# Nanobody variants against ribosomal protein uL24

Target, large ribosomal subunit protein uL24 from Methanonatronarchaeia: MTKQPRKQRKNRSNAPLHKRQKFMGANLSKKMQEKFDKKTMPVRVGDEVEVVRGDYKGEKGEVTEVDMKNERIAIEGVTIRKSDESQEPAYIHPSNIKIIDLDTSDRMRVKKLER

Starting nanobody (VHH): EVQLVESGGGVVQPGGSLRLSCAASGSIFSRYNMAWYRQAPGKQRELVALIKSDGSTESADSVKGRFTISRVNAKDTVYLQMNSLRPEDTALYYCYMKRKRILSSKEYWGQGTLVTVSS

Predicted structure:
């Protein structure tokens, strides 16, 4: 017999939830931590990352997709080969990567980094 | 790795039109500025037109009013519509993308598509 007691904590829609959505956070590489005096940054499309855990440990590439809802990313060249020989992205959680370079195509990100 | 593949070049008479396409793979196209460059034999490679990620465009003075750059982000494709072609537009046309990062940036070039305008 299974119970589902979640209904009574009908949390009011959390206004701070948007801050969590910005926290697709991943560790920065040591070099980047020293440069920006930060340990983590939200990962974005265009960043270069290295996988640090799991089946794809050691793979590096550009982030091609960021899925905030499912908290996962896709990385260029990191794919799963299906039985029909097609390939699809191997989605990876941000906790399993480190950011080794930051994309600067977004001017708002650049402005924030300058502060 | 990012690859850029141009198509649409060919031989056309003066006053004619061509539409060049550049398909990008291996990256998120919509975040990057894209450009067309051209190089005629014995000349330096020159910018023809640029389209930014926000959709704004710039063109070289020599092609303003005749060439239009556009992009379709859902298809990862940039286009160059070339109208009122002149013999001086004969060149190898290259698609270009620059990926900007803090520690390094990379430039990506296609292999080029040849446009010949002959009278």
């Amino acid at each position: 017999m299974t119970k589902q007691p979640r209904k009574q904590r009908k949390n009011r829609s959390n206004a701070p939830l948007h801050k969590r959505q910005k926290f697709m956070g991943a560790n920065l590489s040591k070099k980047m931590q020293e440069k920006f005096d930060k340990k983590t940054m939200p990962v974005r499309v265009g960043d270069e990352v290295e996988v640090v855990r799991g089946d794809y440990k050691g793979e590096k590439g550009e982030v091609t997709e960021v899925d905030m809802k499912n908290e996962r990313i896709a990385i260029e060249g990191v794919t799963i080969r299906k039985s029909d020989e097609s390939q699809e992205p191997a989605y990876i959680h941000p906790s399993n990567i480190k950011i080794i370079d930051l994309d600067t195509s977004d001017r708002m990100r650049v402005k924030k980094l300058e502060r | 790795e990012v690859q850029l593949v141009e198509s649409g070049g060919g031989v056309v008479q003066p006053g004619g039109s061509l539409r060049l396409s550049c398909a990008a793979s291996g990256s998120i196209f919509s975040r990057y500025n894209m450009a067309w460059y051209r190089q005629a034999p014995g000349k330096q490679r020159e910018l023809v037109a640029l389209i930014k990620s926000d959709g704004s465009t710039e063109s070289a003075d020599s092609v303003k009013g005749r060439f239009t750059i556009s992009r379709v982000n859902a298809k990862d494709t940039v286009y160059l519509q070339m109208n009122s072609l002149r013999p001086e537009d004969t060149a190898l046309y290259y698609c270009y993308m620059k990926r900007k990062r803090i520690l390094s940036s990379k430039e990506y070039w296609g292999q080029g598509t040849l446009v010949t305008v002959s009278s």

The site on the target comprises helical residues K31, M32, K35 and F36, strand residues G46, D47, E48, E62, V63, T64, I100 and D101, and loop residues V45, E76, L102, D103 and T104. Numbering is sequential along each chain and follows no antibody scheme.

All structures and binding changes here are computational predictions, not experimental observations. Mutations are always in the binder, and each variant is built on and compared with the reference, the best design up to that point.

## 1. I102V+L103F

This CDR3 pair is predicted to boost binding. The starting design has no reliable placement on the target, whereas the variant settles into one. Binder V102 packs against target K35 and F36, and binder F103 against target K31, M32, K35 and D101. Both hydrogen-bond through their backbones to target D101, and V102 also pairs backbone to backbone with target L102.

The aromatic ring plausibly suits the methionine and the aliphatic stems of the lysines, although neither mutation is tested alone. The variant becomes the reference.

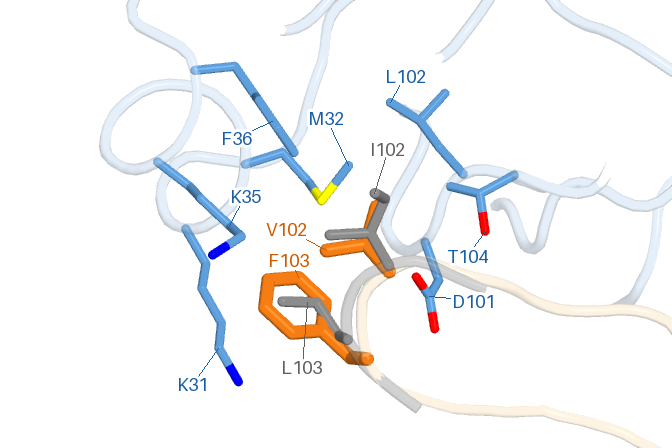
I102V+L103F beside target K31, M32, K35, F36, D101 and L102, with old side chains gray, new ones orange and target residues blue. Throughout, dashed lines are the polar contacts of just the one model drawn; the discussion ignores those that don't recur across predictions.

## 2. R99H+R101L+S104R

The predicted effect of these three CDR3 mutations is strongly negative. In the reference, binder R99 and R101 both form salt bridges with target E62, R101 also contacts target G46, E48, D101 and L102, and binder S104 hydrogen-bonds to target D101. The variant has no dependable pose. Removing two arginines from an acidic surface while crowding a small serine's position could explain this, but the contributions cannot be separated.

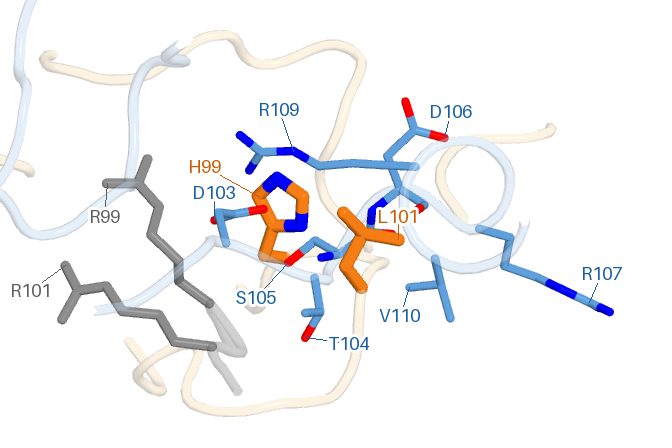
R101L and R99H, with the variant laid onto the earlier design's pose, near target D103, T104, S105 and D106.

## 3. R99S+V102I

Together, R99S and V102I are predicted to diminish binding. The model can no longer place the binder with confidence. Serine cannot reproduce the salt bridge from binder R99 to target E62, while isoleucine adds only one carbon against target K35 and F36. The lost charge is the likelier cause, though this remains an inference.

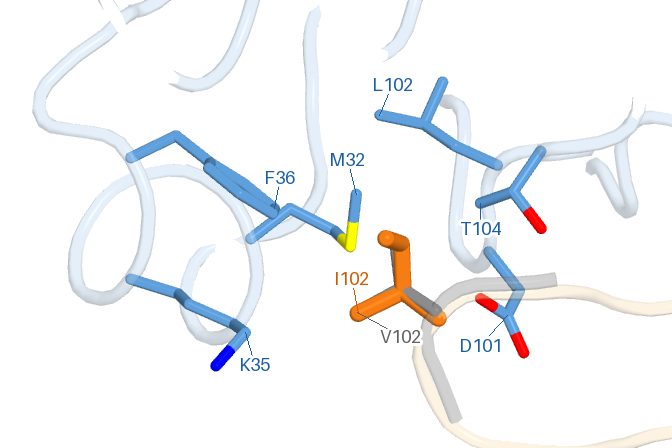
V102I near target M32, K35, F36, D101 and L102.

## 4. Y32T+R101L+Y108F

Predicted binding is essentially unchanged by this combination. In CDR1, binder T32 lacks the tyrosine's packing on target S105, and in CDR3, F108 lacks the hydroxyl that bonded to target E62. Binder L101 gives up the arginine's polar contacts but packs on target D101, L102 and D103.

Elsewhere, binder K106 gains a salt bridge with target E48, and binder R31 trades a hydrogen bond to the target V45 backbone for packing on target S105. Gains may offset losses, and binder position 101 evidently need not be charged. The reference is kept.

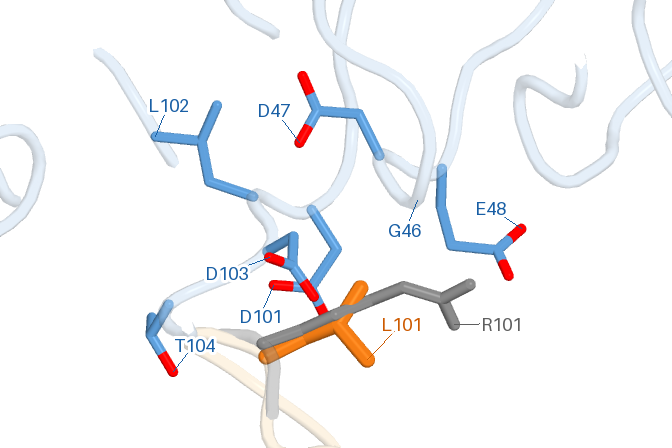
R101L among target G46, D47, E48, D101, L102 and D103.

## 5. R99K+S104N

For this CDR3 pair, the predicted effect is positive. Binder K99 preserves the salt bridge with target E62. Binder N104 keeps the backbone hydrogen bond to target D101 but not the serine's side-chain bond, and binder R101 stops packing on target E48. These contacts do not account for the gain, though they show that lysine can fill the arginine's role. Both mutations enter the reference.

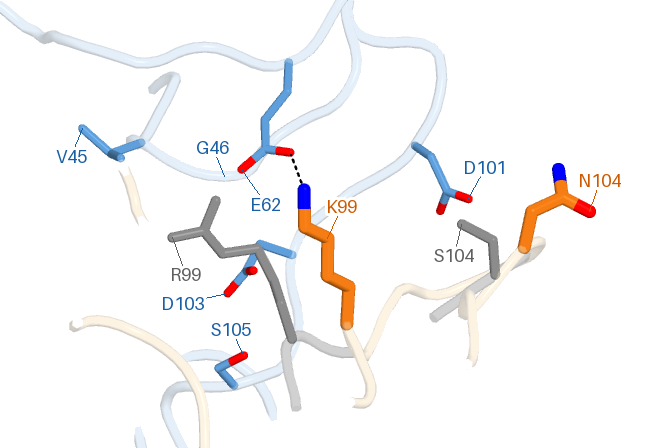
R99K+S104N with target V45, G46, E62, D101 and D103.

## 6. K100P+R101G+V102I

These consecutive CDR3 mutations are predicted to diminish binding sharply. No reliable pose remains. In the reference, binder K100 and V102 pair their backbones with target T104 and L102, while binder R101 bridges to target E48 and E62. Proline has no amide hydrogen to donate and restricts the backbone, and glycine removes a side chain and adds flexibility. Either could disrupt this strand-like pairing, but neither is isolated.

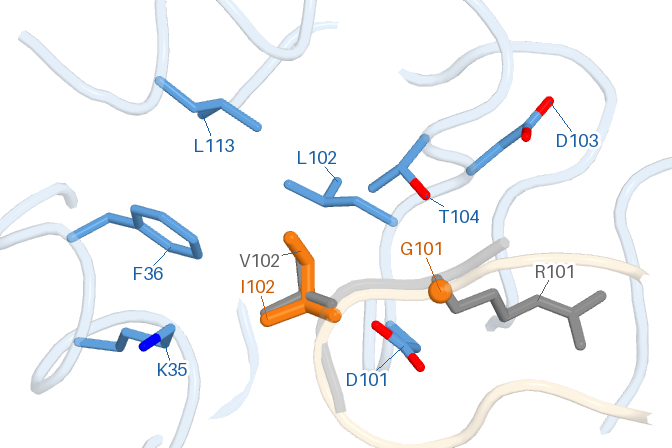
V102I and R101G near target K35, F36, D101, L102, D103 and T104.

## 7. S27G+Y32R+N104D

The predicted effect of this trio is neutral. Binder G27 only grazes target E62 and E76, where serine made no lasting contact. Binder R32 replaces the tyrosine's hydrogen bond to target E62 with salt bridges to target E62 and D103, and binder D104 retains the backbone bond to target D101. The new salt bridges may add little, or may be offset by placing an aspartate beside an acidic residue. None of the mutations is kept.

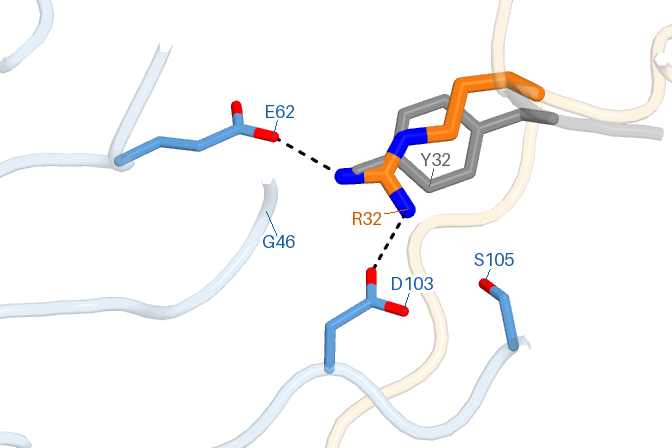
Y32R with target G46, E62, D103 and S105.

## 8. I28L

Predicted binding holds steady with I28L in CDR1. Leucine packs on target V45 and T64, as isoleucine does, and also touches target E62. This patch appears to accept either aliphatic shape, and the reference retains I28.

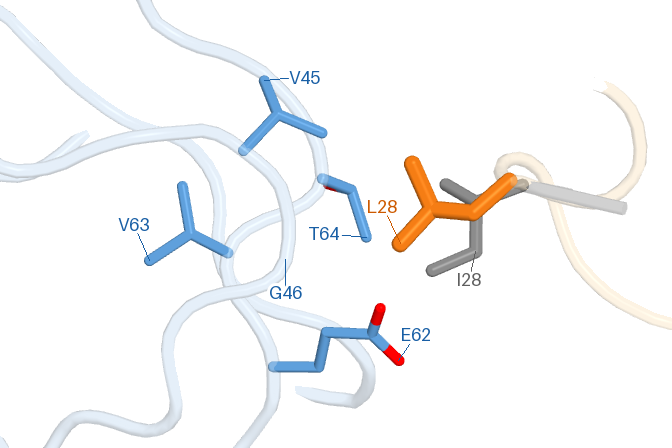
I28L beside target V45, E62, V63 and T64.

## 9. R101Y

R101Y makes no appreciable difference to predicted binding. The tyrosine loses the salt bridges with target E48 and E62, keeps a hydrogen bond to the target G46 backbone, and packs more widely, on target G46, D47, E48, D101, L102 and D103. Binder K106 takes up a salt bridge with target E48. Packing and a neighboring lysine seem able to compensate for the missing charge. The reference stays as it is.

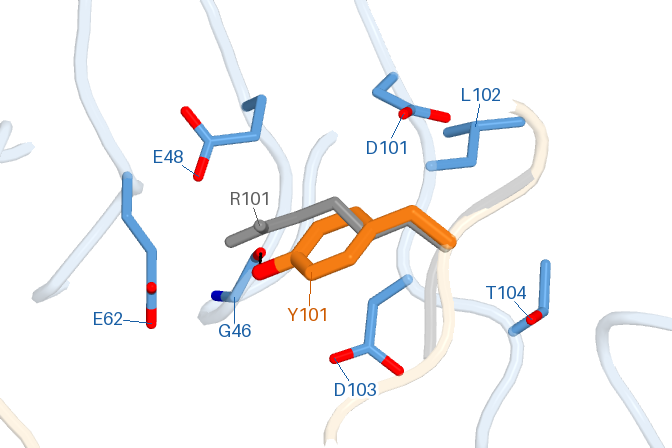
R101Y with target G46, E48, E62, D101, L102 and D103.

## 10. Y32H+R101Y

With Y32H accompanying R101Y, the predicted effect is negative. Binder H32 loses the hydrogen bond to target E62 and merely brushes target D103 and S105. Binder Y101 now bonds to target E62 instead of G46 and packs on target D47, E48, D101 and L102, while binder N104 gains a hydrogen bond to target D101. Since R101Y alone is neutral, the loss points to the shorter histidine, at least in this combination.

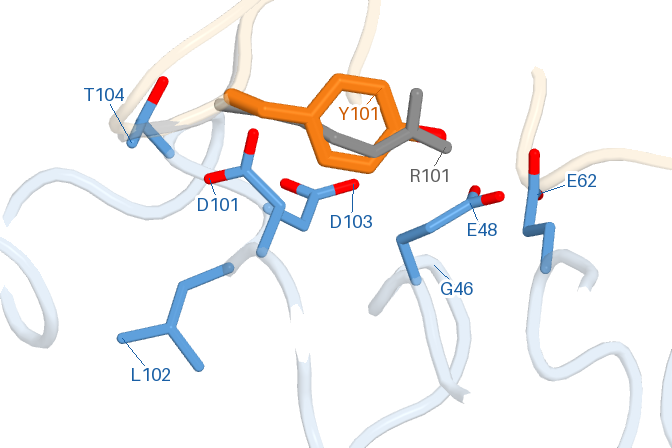
R101Y near target G46, E48, E62, D101 and L102.

## 11. R31I

The single CDR1 mutation R31I is predicted to boost binding. Binder I31 keeps the packing on target V45 and gives up the salt bridge with target D103. A compact hydrophobic side chain may match the valine better than a long, flexible arginine, and an exposed salt bridge can be worth little. The variant becomes the reference.

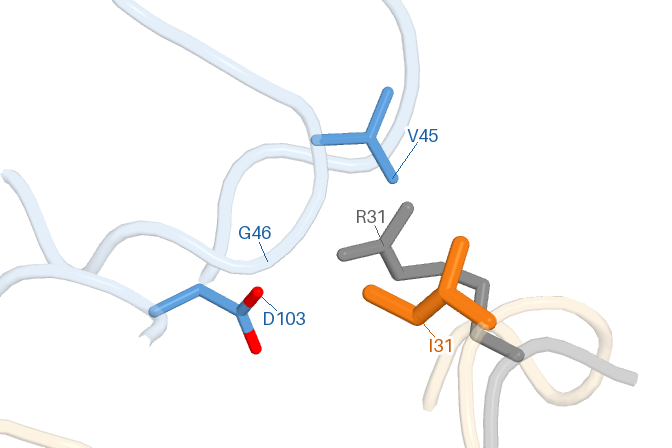
R31I next to target V45, G46 and D103.

## 12. G26Y+R101M+V102I

This set has a positive predicted effect. Binder G26 scarcely reaches target E76, whereas Y26 packs on and hydrogen-bonds to target E62, which binder I28 now also touches. Binder M101 sheds the arginine's salt bridges and hydrogen bonds and lies against target D47, D101, L102 and D103. Binder I102, the starting residue, keeps the valine's packing and backbone bonds and adds target T104.

Broader packing may outweigh the lost charge, but no single mutation can be credited. Isoleucine at binder position 102 is compatible with the pose, suggesting that its partner mutations caused the losses in variants 3 and 6. All three mutations are carried forward.

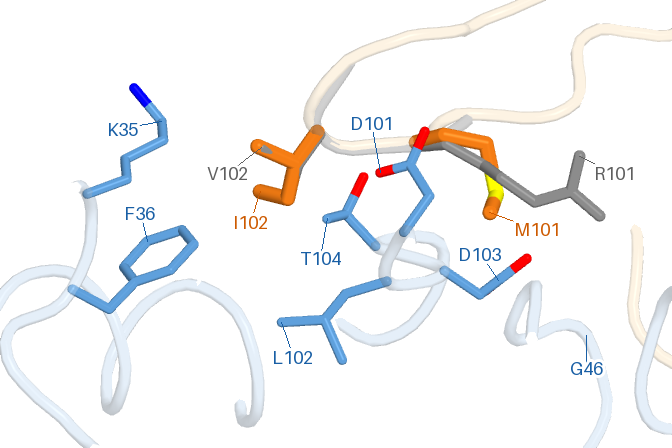
R101M and V102I with target K35, F36, D101, L102, D103 and T104.

## 13. Y32K

Lysine at binder position 32 is predicted to diminish binding. In the current reference, Y32 hydrogen-bonds to target D103 and packs on target D103 and S105, while K32 offers only a salt bridge with D103. Here the tyrosine's contacts appear to be worth more than one charge pair, although threonine and arginine are tolerated alongside other mutations in earlier backgrounds.

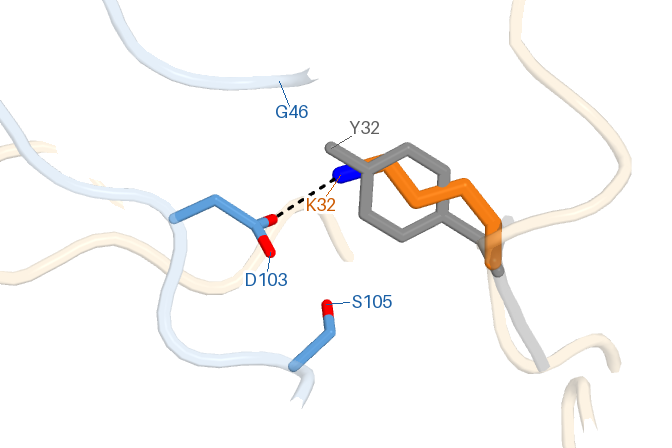
Y32K beside target G46, D103 and S105.

## 14. Y32F+N104L

A large negative effect is predicted for this pair. Without the hydroxyl, binder F32 loses the hydrogen bond to target D103 and hardly touches it. Binder L104 keeps the backbone bond to target D101 but brings a nonpolar side chain near that acid, and binder K99 gains packing on target G46. Both mutations remove polar groups from an acidic neighborhood, which may explain the drop, though their shares are unknown.

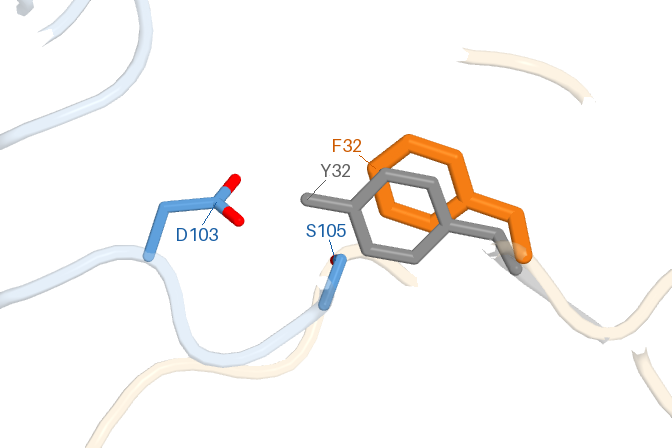
Y32F, with the old binder laid onto the new pose, near target D103 and S105.

## 15. K100D+M101V+F103Y

These three CDR3 mutations are predicted to diminish binding greatly. The variant has no trustworthy pose. Binder K100 bonds to target T104 through its backbone, but aspartate would reverse the charge near an acidic surface. Valine has less reach than binder M101 across target D47 and D101 to D103, and tyrosine adds a hydroxyl where binder F103 meets target K31, M32 and K35. Any of these could contribute.

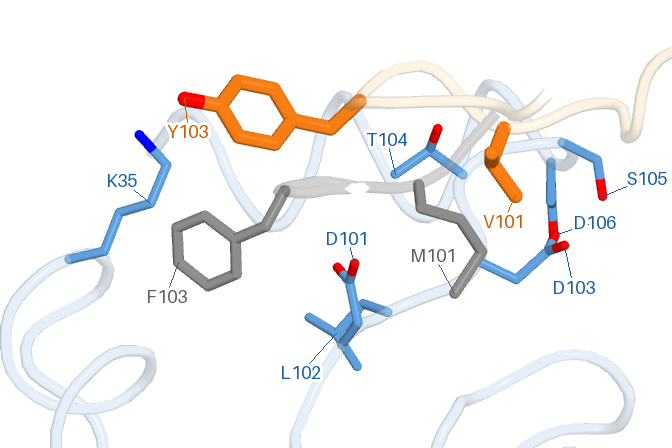
F103Y and M101V, with the variant laid onto the earlier design's pose, near target K35, D101, L102, D103 and T104.

## 16. K98F

For K98F in CDR3, the predicted effect is positive. Neither lysine nor phenylalanine makes a steady contact with the target, and the only gain is packing of binder K99 on target D103. The ring may help support the loop, but the contacts leave the improvement largely unexplained. The mutation is kept.

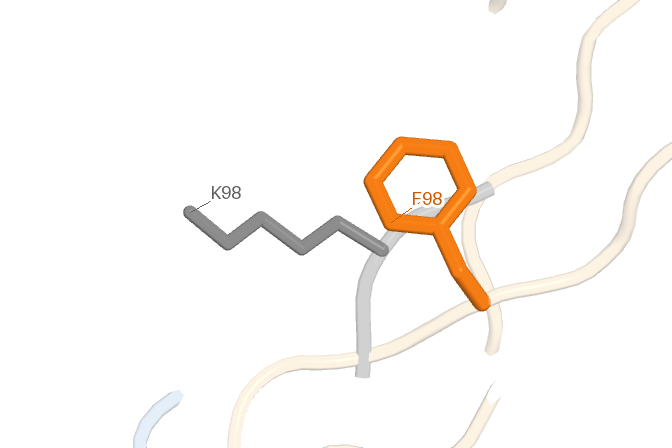
K98F, with no target residue close enough to be drawn.

## What the target wants from a binder

Variant 16 is the best design overall, with a confidently modelled interface and far better predicted binding than the start. It carries G26Y+R31I+K98F+R99K+R101M+L103F+S104N.

Final nanobody: EVQLVESGGGVVQPGGSLRLSCAASYSIFSIYNMAWYRQAPGKQRELVALIKSDGSTESADSVKGRFTISRVNAKDTVYLQMNSLRPEDTALYYCYMFKKMIFNSKEYWGQGTLVTVSS

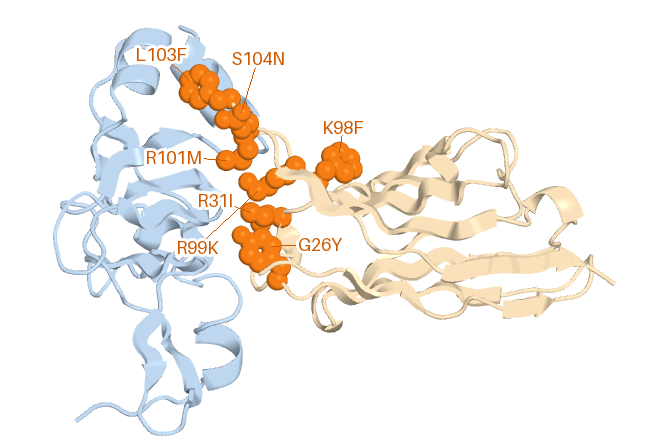
The whole final complex, with the target pale blue, the binder pale orange and side chains that differ from the start as orange spheres.

The predictions favor a CDR3 whose backbone, at binder positions 100 and 102 to 104, hydrogen-bonds along target D101, L102 and T104. Binder position 102 takes valine or isoleucine against target K35 and F36, and F103 covers target K31, M32 and K35. Position 101 accepts sizeable side chains, charged or not, with methionine in the best design. Position 104 accommodates small polar residues, and phenylalanine is preferred to lysine at 98 despite making no steady contact.

Positive charge appears useful at selected places: binder K99 pairs with target E62 and D103, and binder K106 with target E48. In CDR1, the predictions favor aliphatic residues at 28 and 31 against target V45, and tyrosines at 26 and 32, both of which hydrogen-bond to target E62 in the final model.

They disfavor lysine at binder position 32 and caution against histidine or phenylalanine there. Other changes to avoid, on the weaker evidence of combined mutations, are loss of charge at 99, proline or aspartate at 100, glycine or valine at 101, tyrosine at 103, and arginine or leucine at 104. An added salt bridge does not by itself ensure better predicted binding, even on this acidic surface.